# Side-chain replacements in a nanobody modelled against a fungal thioredoxin

Target, thioredoxin from Fungi incertae sedis: MVQSVTSLSALQELISSGKPVAIDFYAVWCGPCKAISPKFEQWAAKYTGVTFIKVDVDQAAEIAGAMQITAMPTFMFFKDGKKVETVVGADPSKVEAAIAQIA

Starting nanobody (VHH), 121 residues: QVQLVESGGGLVQPGGSLRLSCAASGIDFRRSAVGWYRQAPGKQRELVARSVSEDNPYYADSVKGRFTISRDNDKSTVYLQMNSLKPEDTAVYYCNIVELDPRGEYYKPSWGQGTQVTVSS

The site centred on the target's Trp29, Cys30, Gly31 and Pro32, part of the conserved thioredoxin catalytic motif. It extended to Val28, the loop around Asp58, the loop from Ile69 to Pro73, and the stretch from Val88 to Ala90. Numbering is sequential along each chain and follows no antibody scheme.

In the starting model, the binder's Ala33 (CDR1), Arg50 and Val52 (both CDR2) surrounded target Trp29, while its framework residues Tyr37 and Leu47 met target Asp58. CDR3 ran alongside the target's Thr70 and Met72.

Every structure described here, like every gain or loss in binding, was computed rather than measured. In each round, a script applied replacements to the reference, the best design up to that point. A variant was carried forward only if it was predicted to do better.

## CDR2 and the middle of CDR3

In round 1, grafting p.Tyr58Arg + p.Tyr106Asn onto the starting design loosened its predicted grip. Binder Tyr58, in CDR2, had rested against target Val28. Tyr106, in CDR3, had covered target Trp29, Cys30 and Pro32 and shared a backbone hydrogen bond with Met72. The variant could not be placed reliably, perhaps because polar side chains had replaced both rings on a largely nonpolar surface.

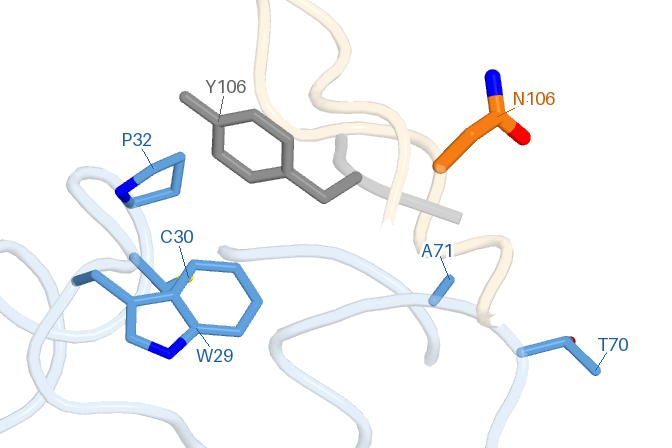
Replacement p.Tyr106Asn beside target Trp29, Cys30 and Pro32, with the old side chain in gray, the new one in orange and target residues in blue. These views use one predicted model apiece and draw its polar contacts as dashes; only those that persist from model to model count as bonds in the text.

According to the structural model, p.Arg50Leu + p.Glu105Tyr decreased binding in round 2. Binder Arg50 had lain against target Trp29, and Glu105, in CDR3, against target Val88 and Gly89. No dependable binding mode emerged. Leucine lacks the flat, charged group with which arginine can stack on an indole, and tyrosine adds bulk, but either could have been responsible.

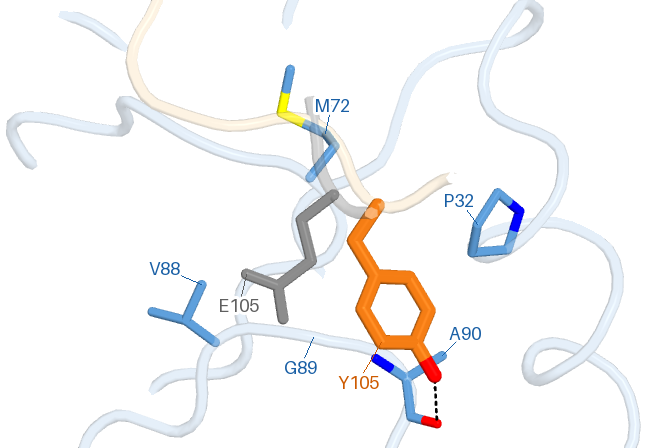
Replacement p.Glu105Tyr near target Val88, Gly89 and Ala90.

Scoring p.Val52Pro + p.Tyr58Phe in round 3 suggested poorer binding. These binder positions had contacted target Trp29 and Val28, respectively, and the variant's placement was uncertain. Phenylalanine removes only a hydroxyl, whereas proline constrains the backbone and might have distorted CDR2, although neither was tested alone.

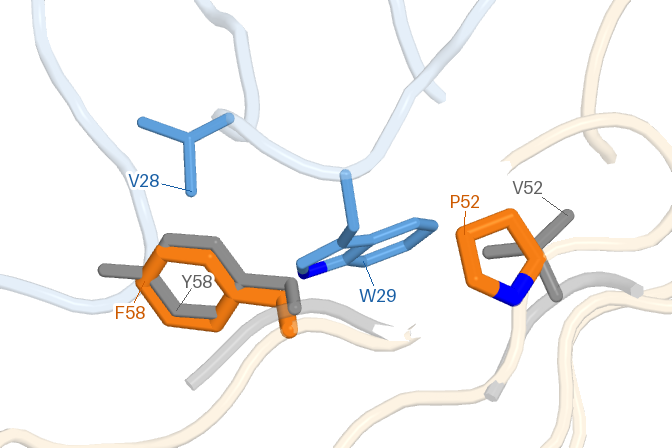
Replacements p.Val52Pro + p.Tyr58Phe beside target Val28 and Trp29.

Introducing p.Val52Thr + p.Tyr106Ile in round 4 weakened the predicted hold. Both original side chains had bordered target Trp29, and the model no longer settled on a trustworthy complex. Threonine brings a hydroxyl to a nonpolar contact, and isoleucine lacks tyrosine's broad face, so both may have fitted the indole less well.

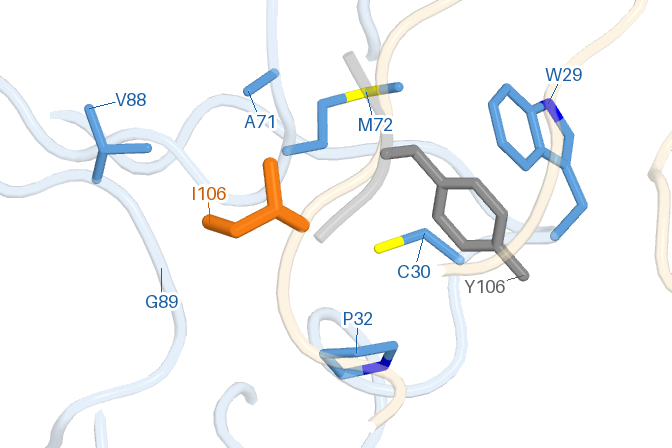
Replacement p.Tyr106Ile with target Trp29, Cys30, Pro32 and Met72.

In the model for round 5, p.Tyr106Met alone reduced binding and left the nanobody's position in doubt. Methionine is hydrophobic and flexible, so nonpolar character appeared insufficient here. The rigid ring spanning target Trp29, Cys30 and Pro32 probably mattered. The starting design remained the reference.

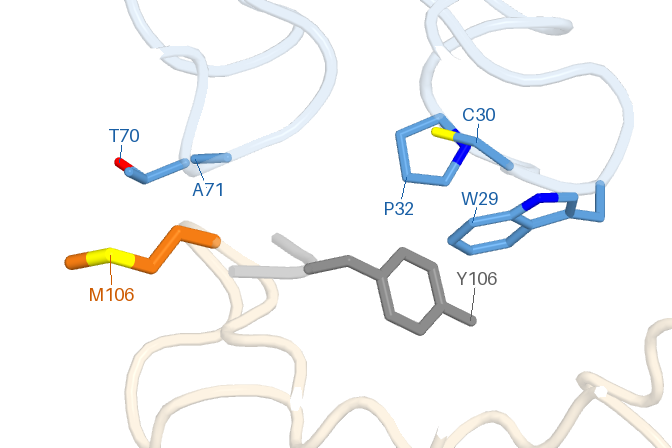
Replacement p.Tyr106Met, laid onto the earlier design's pose, near target Trp29, Cys30 and Pro32.

## CDR3 along the Thr70 to Met72 loop

Evaluation of p.Val98Tyr + p.Tyr107His in round 6 pointed to better binding. In CDR3, binder Val98 had only grazed target Trp29, whereas Tyr98 lay against both Trp29 and Met72. His107 settled against target Ala71, where Tyr107 had merely brushed Thr70. Binder Glu105 lost its contact with target Val88. A larger ring at 98 plausibly filled spare room, though the gain could not be divided between the replacements. This variant became the reference.

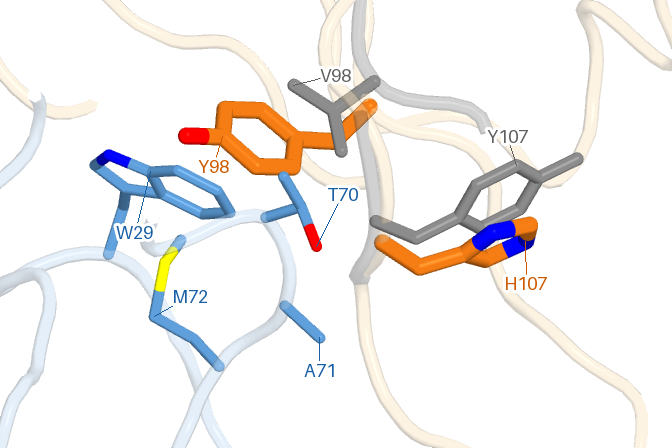
Replacements p.Val98Tyr + p.Tyr107His with target Trp29, Thr70, Ala71 and Met72.

Grafting p.Glu105Arg + p.Tyr106Gly onto that reference in round 7 greatly loosened its modelled grip. Binder Glu105 had touched target Gly89 and hydrogen-bonded to the backbone of Ala90, while Tyr106 had engaged target Trp29 and Met72. No credible arrangement was found for the variant. Glycine removed the ring and made the loop more flexible, and the adjacent charge reversal may have added to the cost.

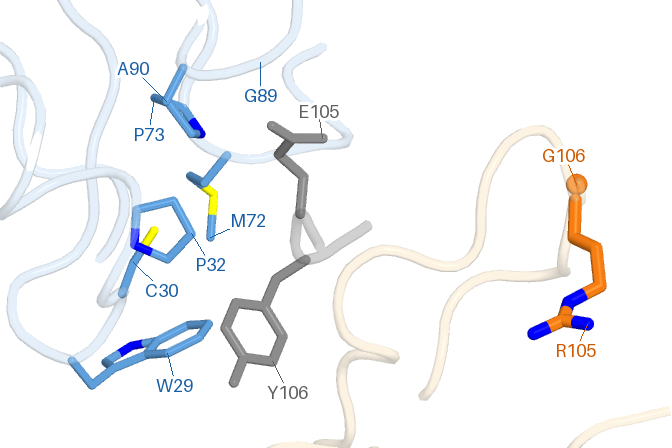
Replacements p.Glu105Arg + p.Tyr106Gly, laid onto the earlier design's pose, with target Trp29, Pro32, Met72, Gly89 and Ala90.

According to the model, p.Tyr98Arg + p.Lys108Thr sharply decreased binding in round 8. Binder Tyr98 had bridged target Trp29 and Met72, and Lys108, in CDR3, had formed a backbone hydrogen bond with target Thr70. The new complex was too uncertain to interpret. A charge between nonpolar side chains could have been costly, as could a β-branched residue beside the backbone pairing.

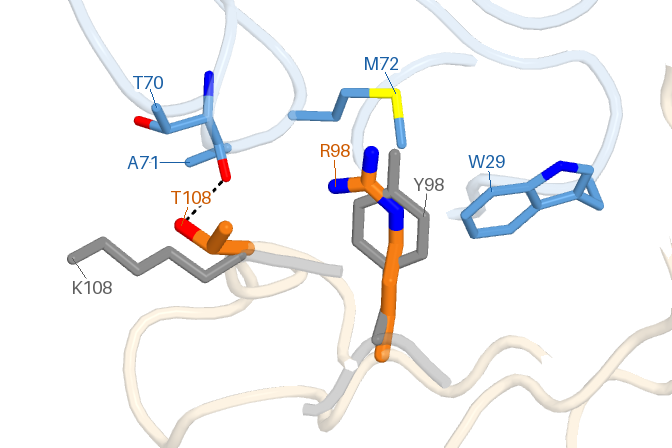
Replacements p.Tyr98Arg + p.Lys108Thr near target Trp29, Thr70 and Met72.

Scoring p.Tyr98Met + p.Lys108Ile in round 9 suggested weaker binding. Binder Met98 still reached target Trp29 and Met72, and Ile108 kept the backbone bond to target Thr70 while also leaning against that residue. Framework Gln44 even gained hydrogen bonds to the target backbone at Ala61 and Glu62. The contacts did not explain the decline.

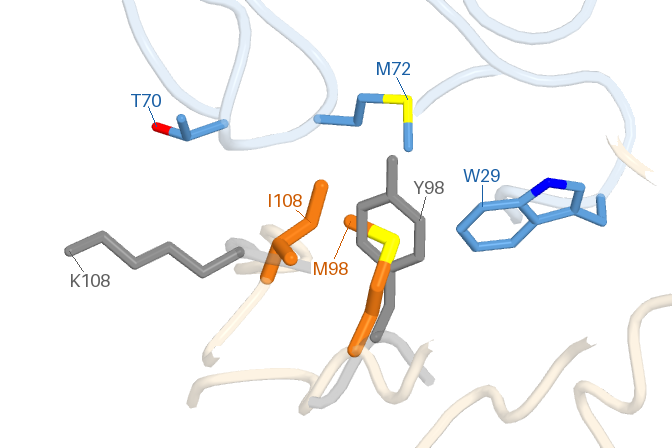
Replacements p.Tyr98Met + p.Lys108Ile with target Trp29, Thr70 and Met72.

Adding p.Pro109Lys in round 10 tightened the predicted grip. Binder Pro109, late in CDR3, had skimmed target Thr70, and Lys109 made no lasting target contact. Elsewhere, however, binder Glu105 regained target Val88, Tyr106 closed against Pro32, and Lys108 came to rest on Thr70. The benefit therefore seemed indirect, with removal of proline perhaps letting the loop seat better. The replacement was retained in the reference.

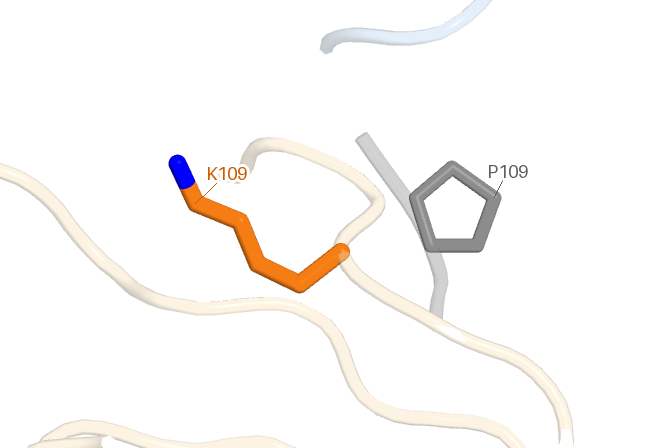
Replacement p.Pro109Lys, with the old binder laid onto the new pose and no target residue near enough to draw.

## Around the catalytic motif and Val88 to Ala90

The structural model indicated that p.Tyr106Ile, applied alone in round 11, greatly decreased binding. Binder Tyr106 had covered target Trp29, Cys30 and Pro32 and paired with the Met72 backbone, whereas the variant had no well-defined placement. As with methionine, an aliphatic side chain seemed a poor substitute for the ring.

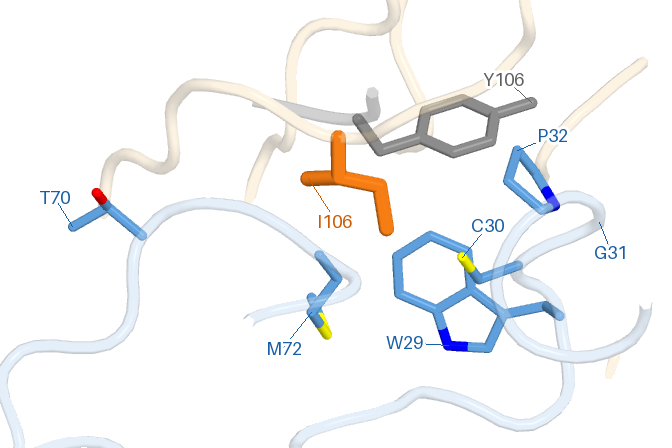
Replacement p.Tyr106Ile beside target Trp29 to Pro32 and Met72.

Assessment of p.Val52Leu + p.Glu105Ala in round 12 predicted much better binding. Binder Leu52 kept valine's contact with target Trp29. Ala105 only brushed target Met72, Val88 and Gly89, whereas glutamate had pressed against the last two. Leucine's longer reach may have improved the fit, and alanine may have avoided the cost of partly burying a carboxylate, but the contacts alone did not account for so large a gain. Both replacements entered the reference.

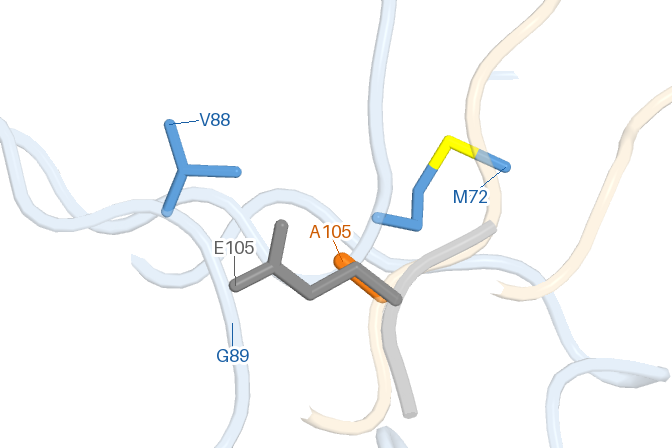
Replacement p.Glu105Ala near target Met72, Val88 and Gly89.

Grafting p.Arg103Tyr + p.Tyr106Glu onto the reference in round 13 markedly loosened its computed grip. Binder position 103, in CDR3, stayed at the margin near target Ala90. Glu106 kept the contact with target Trp29 and the backbone bond to Met72 but lost Cys30 and Pro32. Binder Leu100 moved against target Pro32, apparently without making up for an acid in place of the ring.

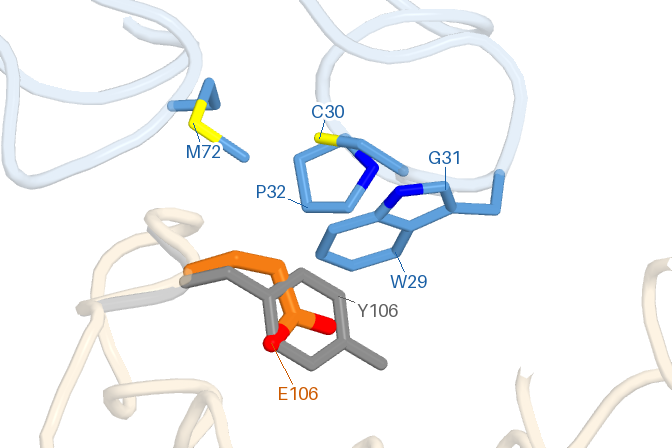
Replacement p.Tyr106Glu with target Trp29 to Pro32 and Met72.

## The surroundings of Trp29

According to the structural model, p.Arg50Phe + p.Tyr98Ser strongly decreased binding in round 14. Binder Phe50 still met target Trp29, but the small Ser98 scarcely reached it and lost Met72. Binder Leu47 shifted from target Asp58 to Trp29, Lys108 formed a salt bridge with target Asp58, and Arg103 gained a backbone bond to target Ala90. These additions seemingly did not offset the space left at 98, although Phe50 may have shared the blame.

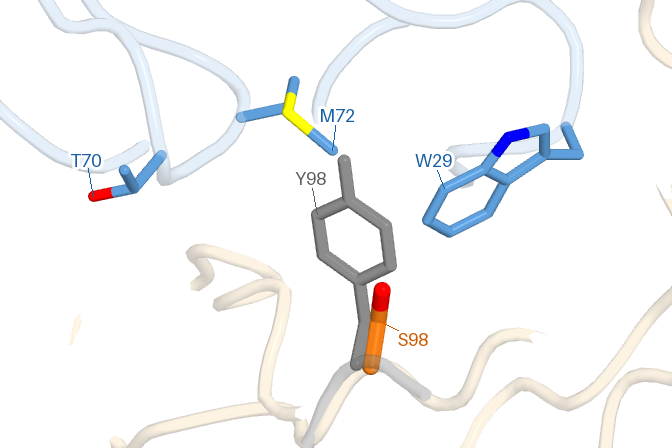
Replacement p.Tyr98Ser with target Trp29, Thr70 and Met72.

Scoring p.Leu52Tyr + p.Tyr106Gln in round 15 suggested far poorer binding. Despite its size, binder Tyr52 made only slight contact with target Trp29, where leucine had fitted closely. Gln106, like glutamate, kept target Trp29 and the Met72 backbone bond but gave up Cys30 and Pro32. That loss thus appeared to reflect the missing ring more than charge.

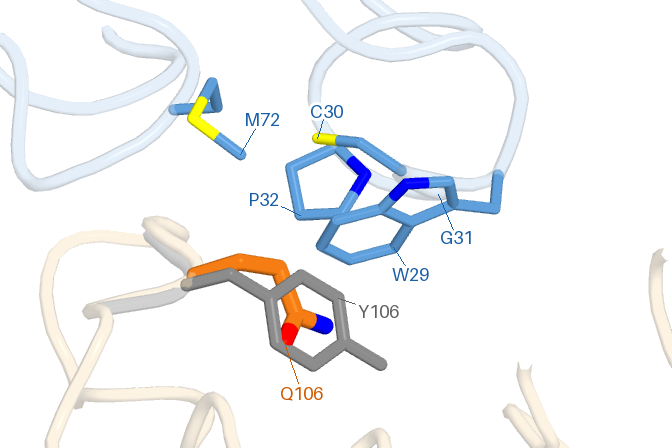
Replacement p.Tyr106Gln with target Trp29 to Pro32 and Met72.

Placing p.Arg103Tyr + p.Tyr106Gly in the reference in round 16 greatly weakened its predicted hold. Binder Tyr103 formed a backbone hydrogen bond with target Ala90, which arginine had only approached. Gly106 lost the contacts with target Trp29, Cys30 and Pro32 and the bond to Met72, merely skimming Thr70 to Met72. A peripheral bond probably could not replace this central packing.

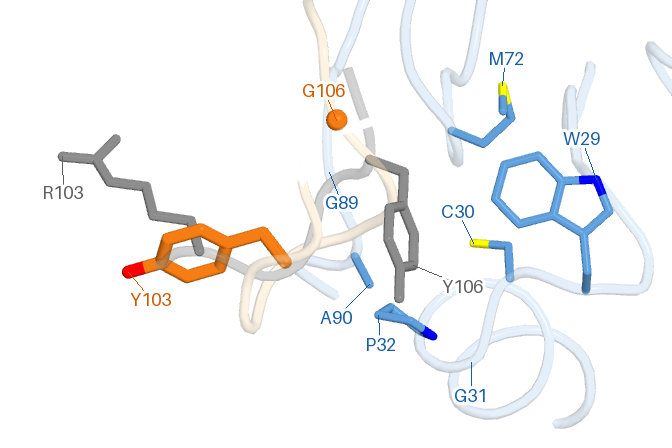
Replacements p.Arg103Tyr + p.Tyr106Gly with target Trp29 to Pro32, Met72, Gly89 and Ala90.

As modelled in round 17, p.Tyr98Val + p.Leu100Tyr reduced binding substantially. Restored to valine, binder position 98 touched target Trp29 but no longer reached Met72. Position 100, also in CDR3, only grazed target Pro32 with either side chain. The shorter reach at 98 was the likelier cause, though it was not isolated.

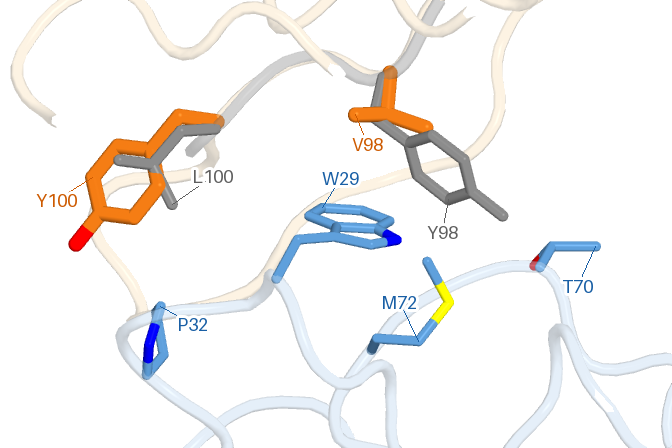
Replacements p.Tyr98Val + p.Leu100Tyr with target Trp29, Pro32, Thr70 and Met72.

Scoring p.Tyr58Asn + p.Tyr98Pro in round 18 predicted much weaker binding. Binder Tyr58 had rested on target Val28 and Trp29, but Asn58 held no stable contact, and Pro98 kept target Trp29 while losing Met72. Binder Lys108 lost its backbone bond to target Thr70, and Tyr37 no longer sat against target Asp58. New salt bridges from binder Arg50 and Lys108 to target Asp58 apparently did not compensate.

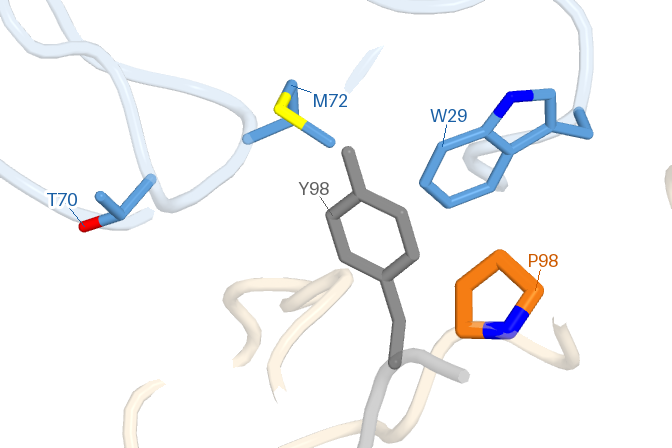
Replacement p.Tyr98Pro near target Trp29, Thr70 and Met72.

## The interface as a whole

The best design overall was the reference established in round 12, which carried p.Val52Leu + p.Val98Tyr + p.Glu105Ala + p.Tyr107His + p.Pro109Lys. Its interface was modelled with confidence, and it was predicted to bind far better than the starting nanobody.

Final sequence: QVQLVESGGGLVQPGGSLRLSCAASGIDFRRSAVGWYRQAPGKQRELVARSLSEDNPYYADSVKGRFTISRDNDKSTVYLQMNSLKPEDTAVYYCNIYELDPRGAYHKKSWGQGTQVTVSS

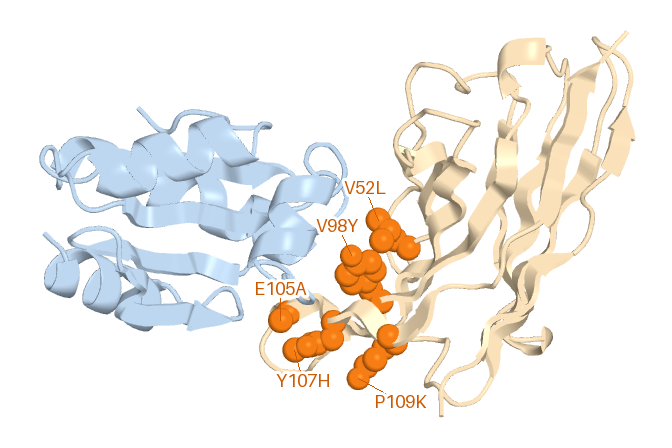
The final complex, with the target in pale blue, the binder in pale orange and side chains that differ from the start as orange spheres.

The predictions favored enclosing target Trp29 with binder Ala33, Arg50, Leu52, Tyr58, Tyr98 and Tyr106. The evidence was clearest for Tyr106, which spanned target Trp29, Cys30 and Pro32. Every substitute fared worse, including methionine and isoleucine on their own, although no other aromatic residue was tried. From paired replacements, the preferences appeared to be tyrosine at binder position 98, reaching target Met72, a medium aliphatic side chain at 52, a small neutral one at 105, and retention of Arg50 and Tyr58.

Around this core, the favored design had backbone hydrogen bonds from binder Tyr106 and Lys108 to target Met72 and Thr70, respectively, with His107 against target Ala71 and lysine in place of proline at 109. Its framework Tyr37 and Leu47, never varied, held target Asp58. The predictions argued against shrinking the rings at 98 and 106, replacing them with polar or charged side chains, or trading packing around target Trp29 for salt bridges and hydrogen bonds at the rim.